Student: The target is D,D-heptose 1,7-bisphosphate phosphatase from Candidatus Schekmanbacteria, possibly just one domain of it. The site spans helices and a neighbouring strand.

The target sequence: MEAVFIDRDGVINENLNGDYVKEWKEFKFLPGVLHSLKLLKTNKVKVVVVSNQSGVAKGLMTEKQLSNVSRYFVKKVKDCGGNIEAIYYCVHNVGENCDCRKPKPGLLLKASKELGIDLNKTYIVGDYISDIEAGVTAGSKTILVRTGRGKETISKRDEWTVEPDYIVSDLSEAVEIIIKSKLKS

The starting nanobody: QVQLQESGGGLVQAGGSLRLSCAASGGDIDTLSMGWFRQAPGKEREFVAASNWVLDRTYYADSVRGRFTISRDNAKNTVYLEMNSLKPEDTAVYYCAAARGLTTRSTGASAYDFWGQGTQVTVSS

A model of the two together, with the target as the first chain:
Amino acid sequence: MEAVFIDRDGVINENLNGDYVKEWKEFKFLPGVLHSLKLLKTNKVKVVVVSNQSGVAKGLMTEKQLSNVSRYFVKKVKDCGGNIEAIYYCVHNVGENCDCRKPKPGLLLKASKELGIDLNKTYIVGDYISDIEAGVTAGSKTILVRTGRGKETISKRDEWTVEPDYIVSDLSEAVEIIIKSKLKS
Amino acid sequence: QVQLQESGGGLVQAGGSLRLSCAASGGDIDTLSMGWFRQAPGKEREFVAASNWVLDRTYYADSVRGRFTISRDNAKNTVYLEMNSLKPEDTAVYYCAAARGLTTRSTGASAYDFWGQGTQVTVSS
């Protein structure tokens, strides 16, 4: 096990209903996340954040706002004993036909190339079906959490084209699976 | 659209120092991943240093670690490469590079979208 890809909104931090996190005061860690990220560092699992942030393309937030929020949460994770190895954002709108917006695997592929990560030895953790689709396409094992949009995602199971390898309550339970997997290998 | 302009290159004796500057326009450097690359005659372009603002990290090629320092001045929208203890093998055209997407950890040239014209550094023995 080399790394875990973690979606940001709904897995690390609380979703804002119909809005985007635009400043540090709006960024709220979900319960147990900071401790879970510490456990990943302690067990030498690299954490790579992958997130669609189309609010930038829609003009609803600036790149500088996204930068400031990101710097804030990286610092909080570090201060609490965790580590973020890298962050990959797709800032394009849905209609821009980019290679990076999930469910396309572009962010995972870019991370694999830049960090030297074997995607077959990774997990992706997300709250939406596009996270699972990206992971399946890239060759990562897939974990769907019930936080964020996870319950809504599960309620539409009849529309899924892929199945997650695991469905869990939150990032803490996902991390237990990931760490147990590394210990057995 | 982001434009990059390098300056500060020149001829220097071995053991000397230079500071390269990369002035950015059309985008703020604190929203960009910034890097320096170099290309010696007859060789492929190689990574020198990179700065990631969000992760608050700097990265260096092994060949320059301890001798070169990348830094930023956000007020001047400029990135620097301070080069000390220069060697003849540091002779190259030095390129500033930038990538949108804020948070890319980028030691590979293919990760960069915008490139300067380059500035020549020549280190005499």

How should I read the results?

Tutor: All structures and outcomes here are computed, with no experimental check. Numbering is sequential along each chain, not an antibody scheme.

Student: What does G101S do? This CDR3 glycine only brushes target Y89.

Tutor: Predicted binding is stronger, so S101 stays. It lightly touches target Y88 and K110, which explains little, though serine may steady the loop.

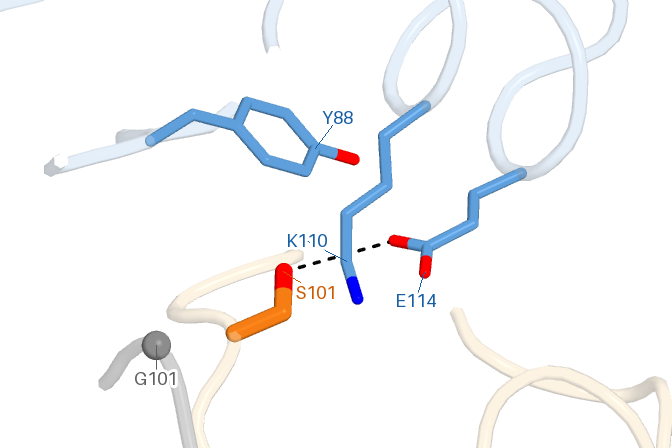
G101S near target Y88, K110 and E114, with the old binder overlaid on the new pose (old side chain gray, new orange, target blue). In every panel, a dashed line is a polar contact in that particular model; some don't hold up in repeat predictions, and the text doesn't count them.

Student: And W53N/D56E/S106N? In CDR2, W53 and D56 lie against target R71, W53 also making a backbone hydrogen bond. S106 grazes target E114.

Tutor: It ranks lower and is dropped. N53 hardly reaches target R71, E56 has no steady partner, and N106 still grazes target E114. Losing the broad ring may hurt, although binder D30 gains a salt bridge to R71.

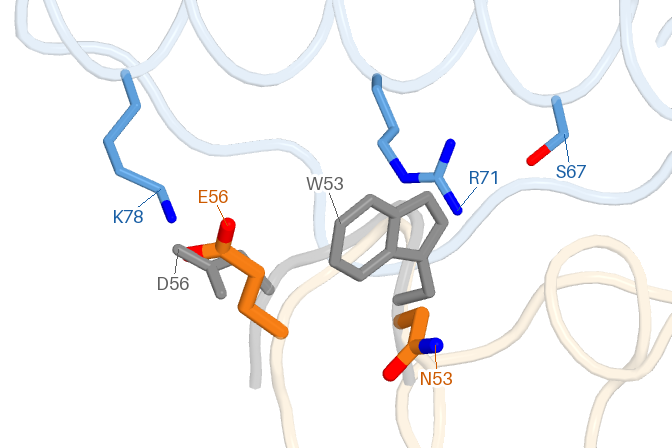
W53N/D56E with target S67, R71 and K78.

Student: T104S? That threonine skims target A86.

Tutor: The ranking is essentially unchanged, so T104 remains. Serine hydrogen-bonds to target E114, perhaps merely replacing a bond to water.

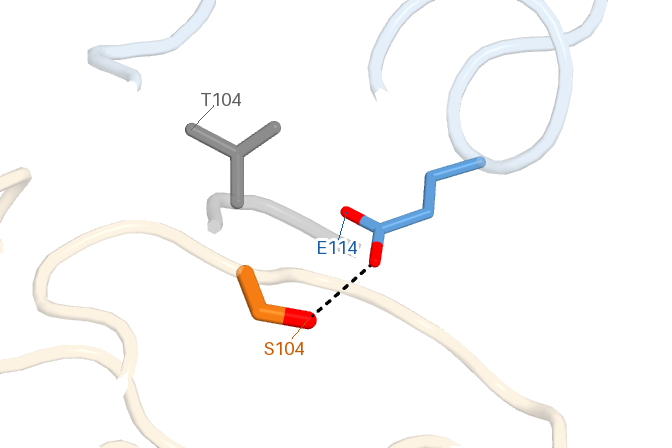
T104S with target E114, the old binder overlaid on the new pose.

Student: What about L32Y/S33T/S106N? Neither CDR1 residue has a steady contact, and S106 grazes target E114.

Tutor: This ranks far higher and becomes the best design so far. N106 settles against target E114, Y32 brushes target E63, and T33 stays out of contact. Binder W53 also spreads onto target S67 and N68. The loops may sit better, but no single substitution can be credited.

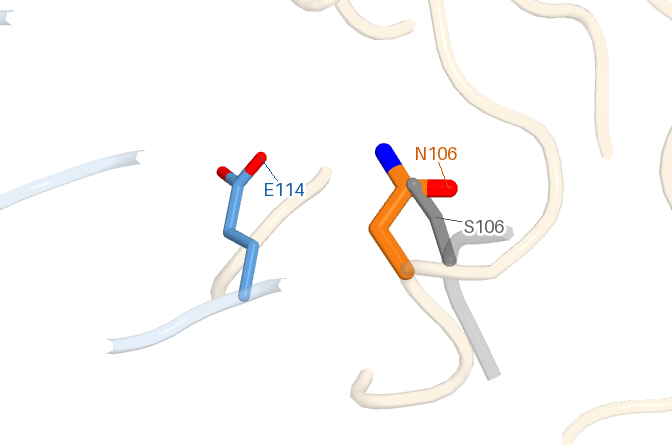
S106N with target E114.

Student: T31R? The CDR1 threonine rests against target E63.

Tutor: Predicted binding is much weaker, so T31 stays. R31 forms a salt bridge with target E63, but binder R100 loses its own. The arginines probably compete for one partner.

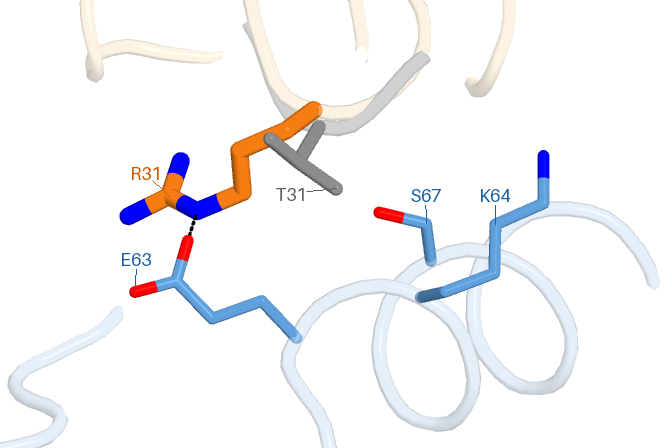
T31R with target E63, K64 and S67.

Student: L55E/L102M/T103W? L55 lies on target V74 and I87, and T103 on target L115. L102 touches target I87 and Y89, with a backbone-to-backbone hydrogen bond to I87.

Tutor: It ranks far lower and is discarded. No reliable pose emerges, so I can only suspect that charge and extra bulk disrupt the hydrophobic patch.

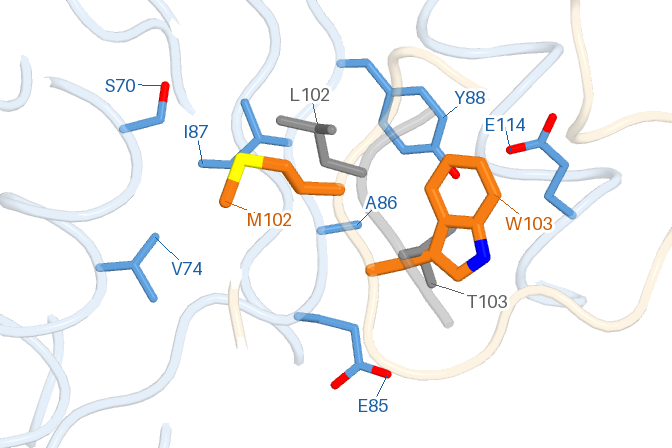
L102M/T103W with target residues including V74, I87 and Y88.

Student: S101G/S110K/A111G? S101 now lies against target Y88 and hydrogen-bonds to target E114. S110 skims target K113, and A111 meets target E114.

Tutor: Predicted binding weakens sharply, and none is kept. Both glycines make only faint contact, and binder K110 has no steady partner. The glycines may loosen CDR3 while giving up its hold on target E114.

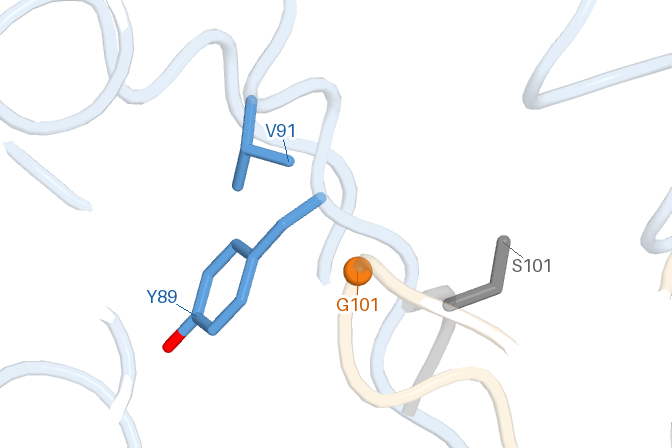
S101G with target Y89 and V91, the old binder overlaid on the new pose.

Student: T33N/S101G/N106S? T33 has no steady contact, S101 holds target Y88 and E114, and N106 leans on E114.

Tutor: This variant also ranks far lower and is dropped. G101 gains a backbone hydrogen bond with target Y89, N33 finds no partner, and S106 only grazes target E114. Again, a looser grip on E114 may contribute.

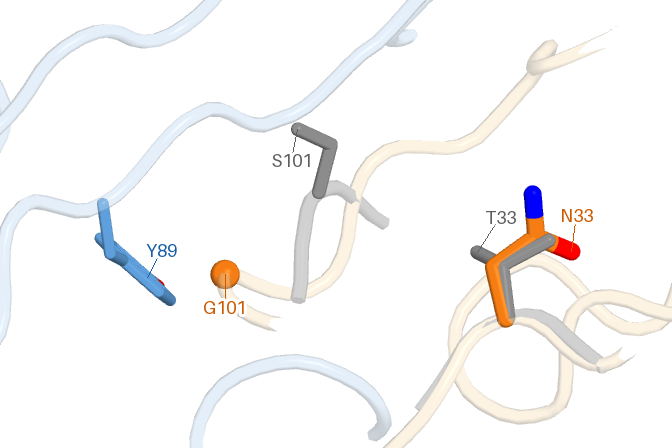
S101G/T33N with target Y89.

Student: T31E, replacing the threonine against target E63?

Tutor: Predicted binding is far weaker, so it is rejected. E31 reaches target K64 but sits close to E63, suggesting repulsion. With arginine also faring badly, size may matter as well as charge.

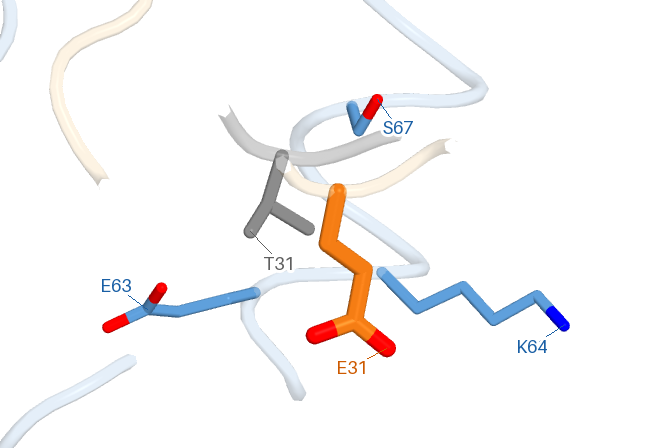
T31E with target E63, K64 and S67.

Student: R57T/A109P? R57 hydrogen-bonds to target N83 and the backbone of I84 and E85. A109 has no steady contact.

Tutor: The pair ranks higher and is carried forward. T57 only brushes target K78, and P109 makes no steady contact. However, binder L55 gains a backbone hydrogen bond with K78, and binder T103 meets target A86. The shorter side chain may let CDR2 settle, or proline may stiffen CDR3.

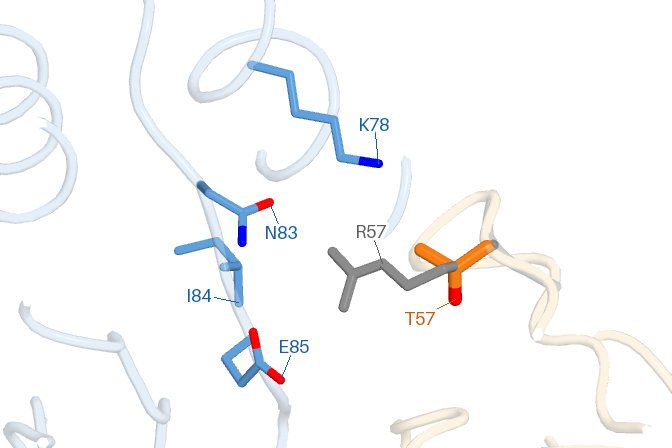
R57T with target K78, N83, I84 and E85.

Student: T31I/L55F/S110Y? T31 touches target E63. L55 nestles among target V74, I84 and I87 and bonds to K78, while S110 skims target K113.

Tutor: It ranks far lower and is set aside. I31 still touches target E63, F55 adds target A86, and Y110 covers target K113 and E114. But the K78 bond disappears, as does binder D28's salt bridge to target K64. Extra bulk may shift the fit.

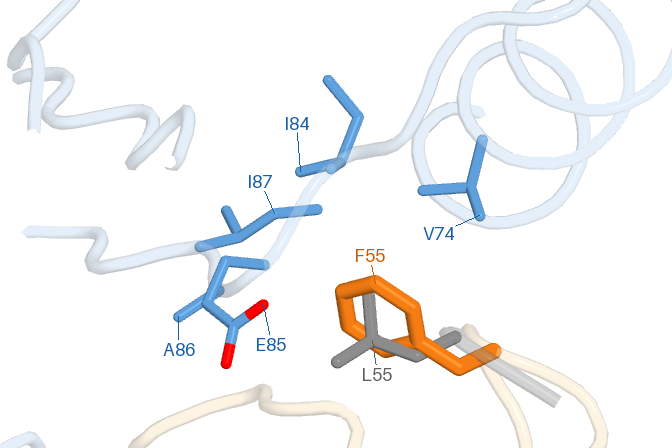
L55F with target V74, I84, E85, A86 and I87.

Student: S101N/T103P? S101 holds target Y88 and E114, and T103 lies on target A86 and L115.

Tutor: Predicted binding drops steeply, so neither stays. N101 makes only glancing contacts, P103 keeps just target L115, and binder L102 loses its backbone bond to target I87. Proline may bend the loop away from the strand.

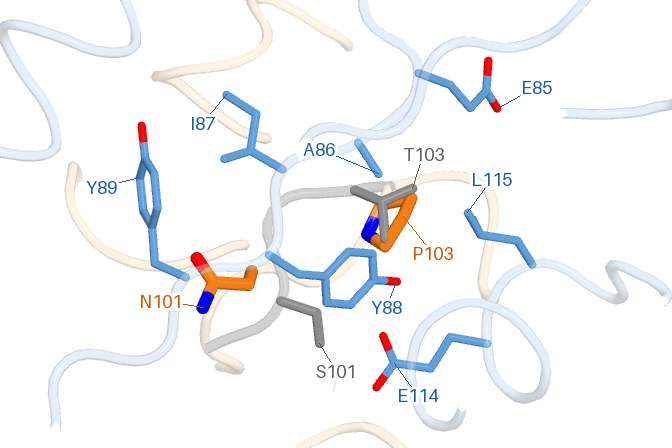
S101N/T103P with target residues including I87, Y88, E114 and L115.

Student: A111P? The alanine sits against target E114.

Tutor: It ranks lower, so A111 remains. Proline keeps that contact, leaving the decline unexplained by the interface; backbone strain is possible.

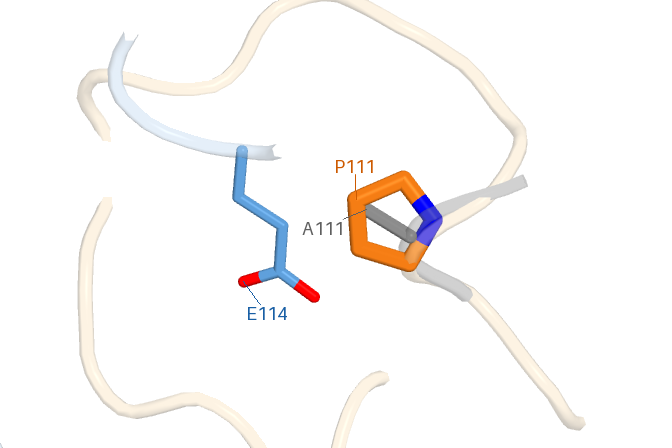
A111P with target E114.

Student: T31Q/T103S? These threonines touch target E63 and target A86 and L115, respectively.

Tutor: Predicted binding is much weaker, and both are dropped. Q31 keeps target E63, but S103 loses target L115, and binder L102 leaves target Y89. The missing methyl group, the longer residue at 31, or both may be responsible.

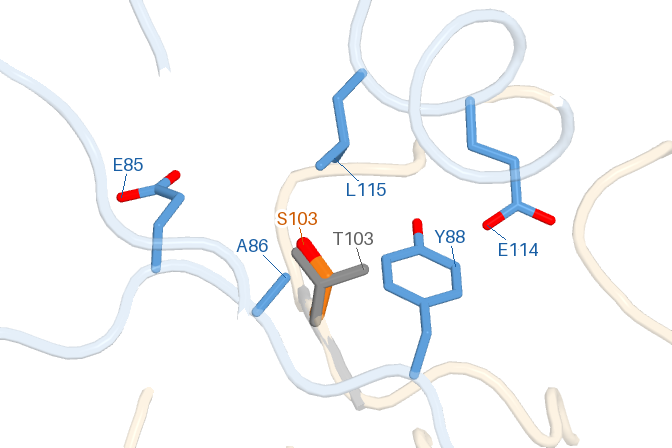
T103S with target E85, A86, Y88, E114 and L115.

Student: T57S/L102T? T57 brushes target K78. L102 lies on target I87 and Y89, bonded to the I87 backbone.

Tutor: This ranks far lower and is not kept. S57 has no steady contact. T102 still touches and hydrogen-bonds to target I87 but loses Y89, and other CDR3 contacts fall away. Leucine's hydrophobic reach probably helps seat the loop.

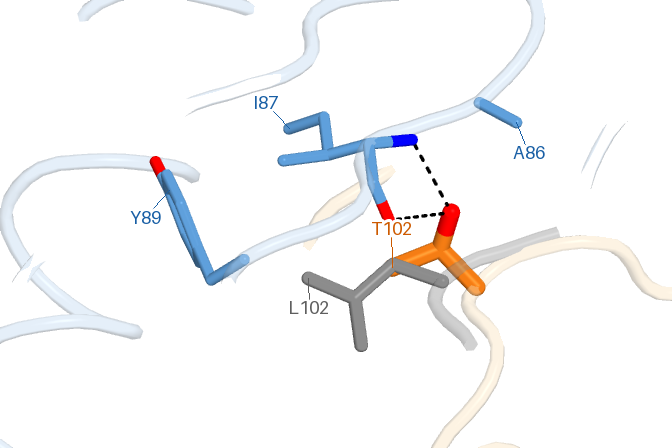
L102T with target A86, I87 and Y89.

Student: W53D? The tryptophan covers target S67, N68 and R71, with a backbone hydrogen bond to R71.

Tutor: Predicted binding is weaker, so W53 stays. Despite its opposite charge, D53 hardly touches target R71. As with asparagine, a small polar group seems unable to replace the ring's surface.

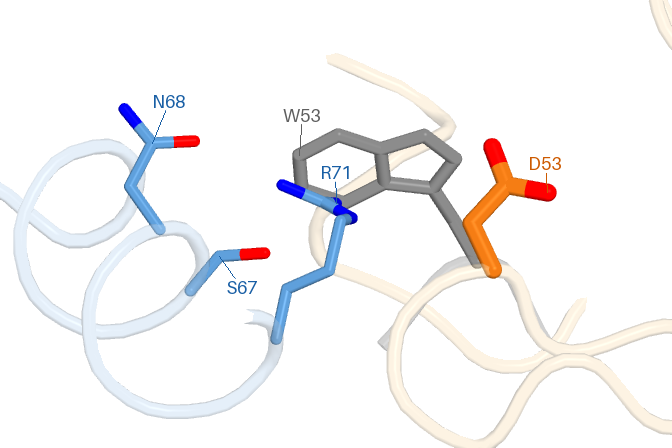
W53D with target S67, N68 and R71.

Student: S101I/L102I? S101 holds target Y88 and E114, and L102 holds target I87 and Y89.

Tutor: The variant ranks far lower and is discarded. I101 touches target Y88 and K110, but its side chain cannot hydrogen-bond to E114. I102 keeps the backbone bond yet loses the packing. Branching next to the backbone may fit poorly here.

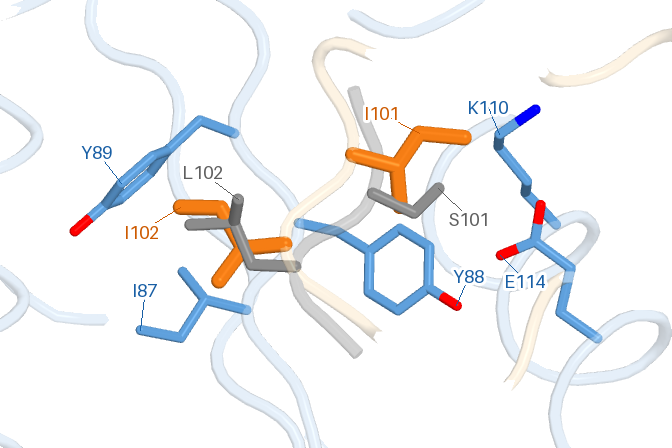
S101I/L102I with target I87, Y88, Y89, K110 and E114.

Student: Which design is best overall?

Tutor: The one carrying L32Y/S33T/R57T/G101S/S106N/A109P. It ranks far higher than the start, with a confidently predicted interface.

Its sequence: QVQLQESGGGLVQAGGSLRLSCAASGGDIDTYTMGWFRQAPGKEREFVAASNWVLDTTYYADSVRGRFTISRDNAKNTVYLEMNSLKPEDTAVYYCAAARSLTTRNTGPSAYDFWGQGTQVTVSS

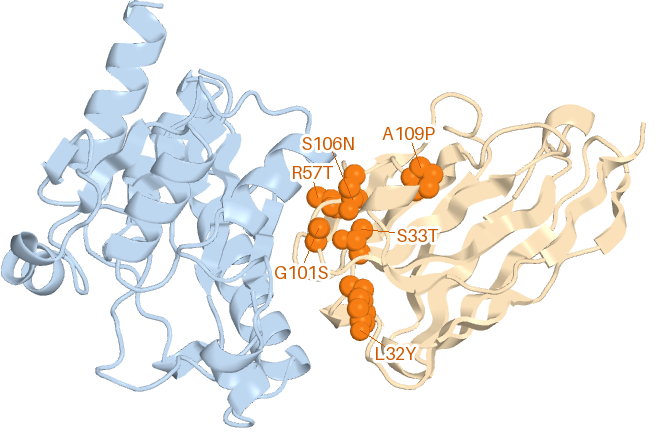
The final complex, target pale blue and binder pale orange, with side chains that differ from the start as orange spheres.

Student: So what does this target want from a binder?

Tutor: The predictions favor hydrophobic contact along the target strand: binder L55 against target V74, I84 and I87, L102 against target I87 and Y89 with its backbone bond, and T103 against target A86 and L115. Serine at binder 101 suits target Y88 and E114, with binder N106 and A111 also meeting E114. Many of these preferences rest on combined substitutions.

Along the helix, they favor a broad aromatic at binder 53 over target S67, N68 and R71, and compact threonine at binder 31. Binder D28 and D30 pair with target K64, and binder R100 with target E63.

Avoid long or charged residues at binder 31, small polar ones at 53 and proline at 111, and be wary of reshaping 55 or 101 to 103. A new salt bridge or hydrogen bond does not by itself mean stronger predicted binding.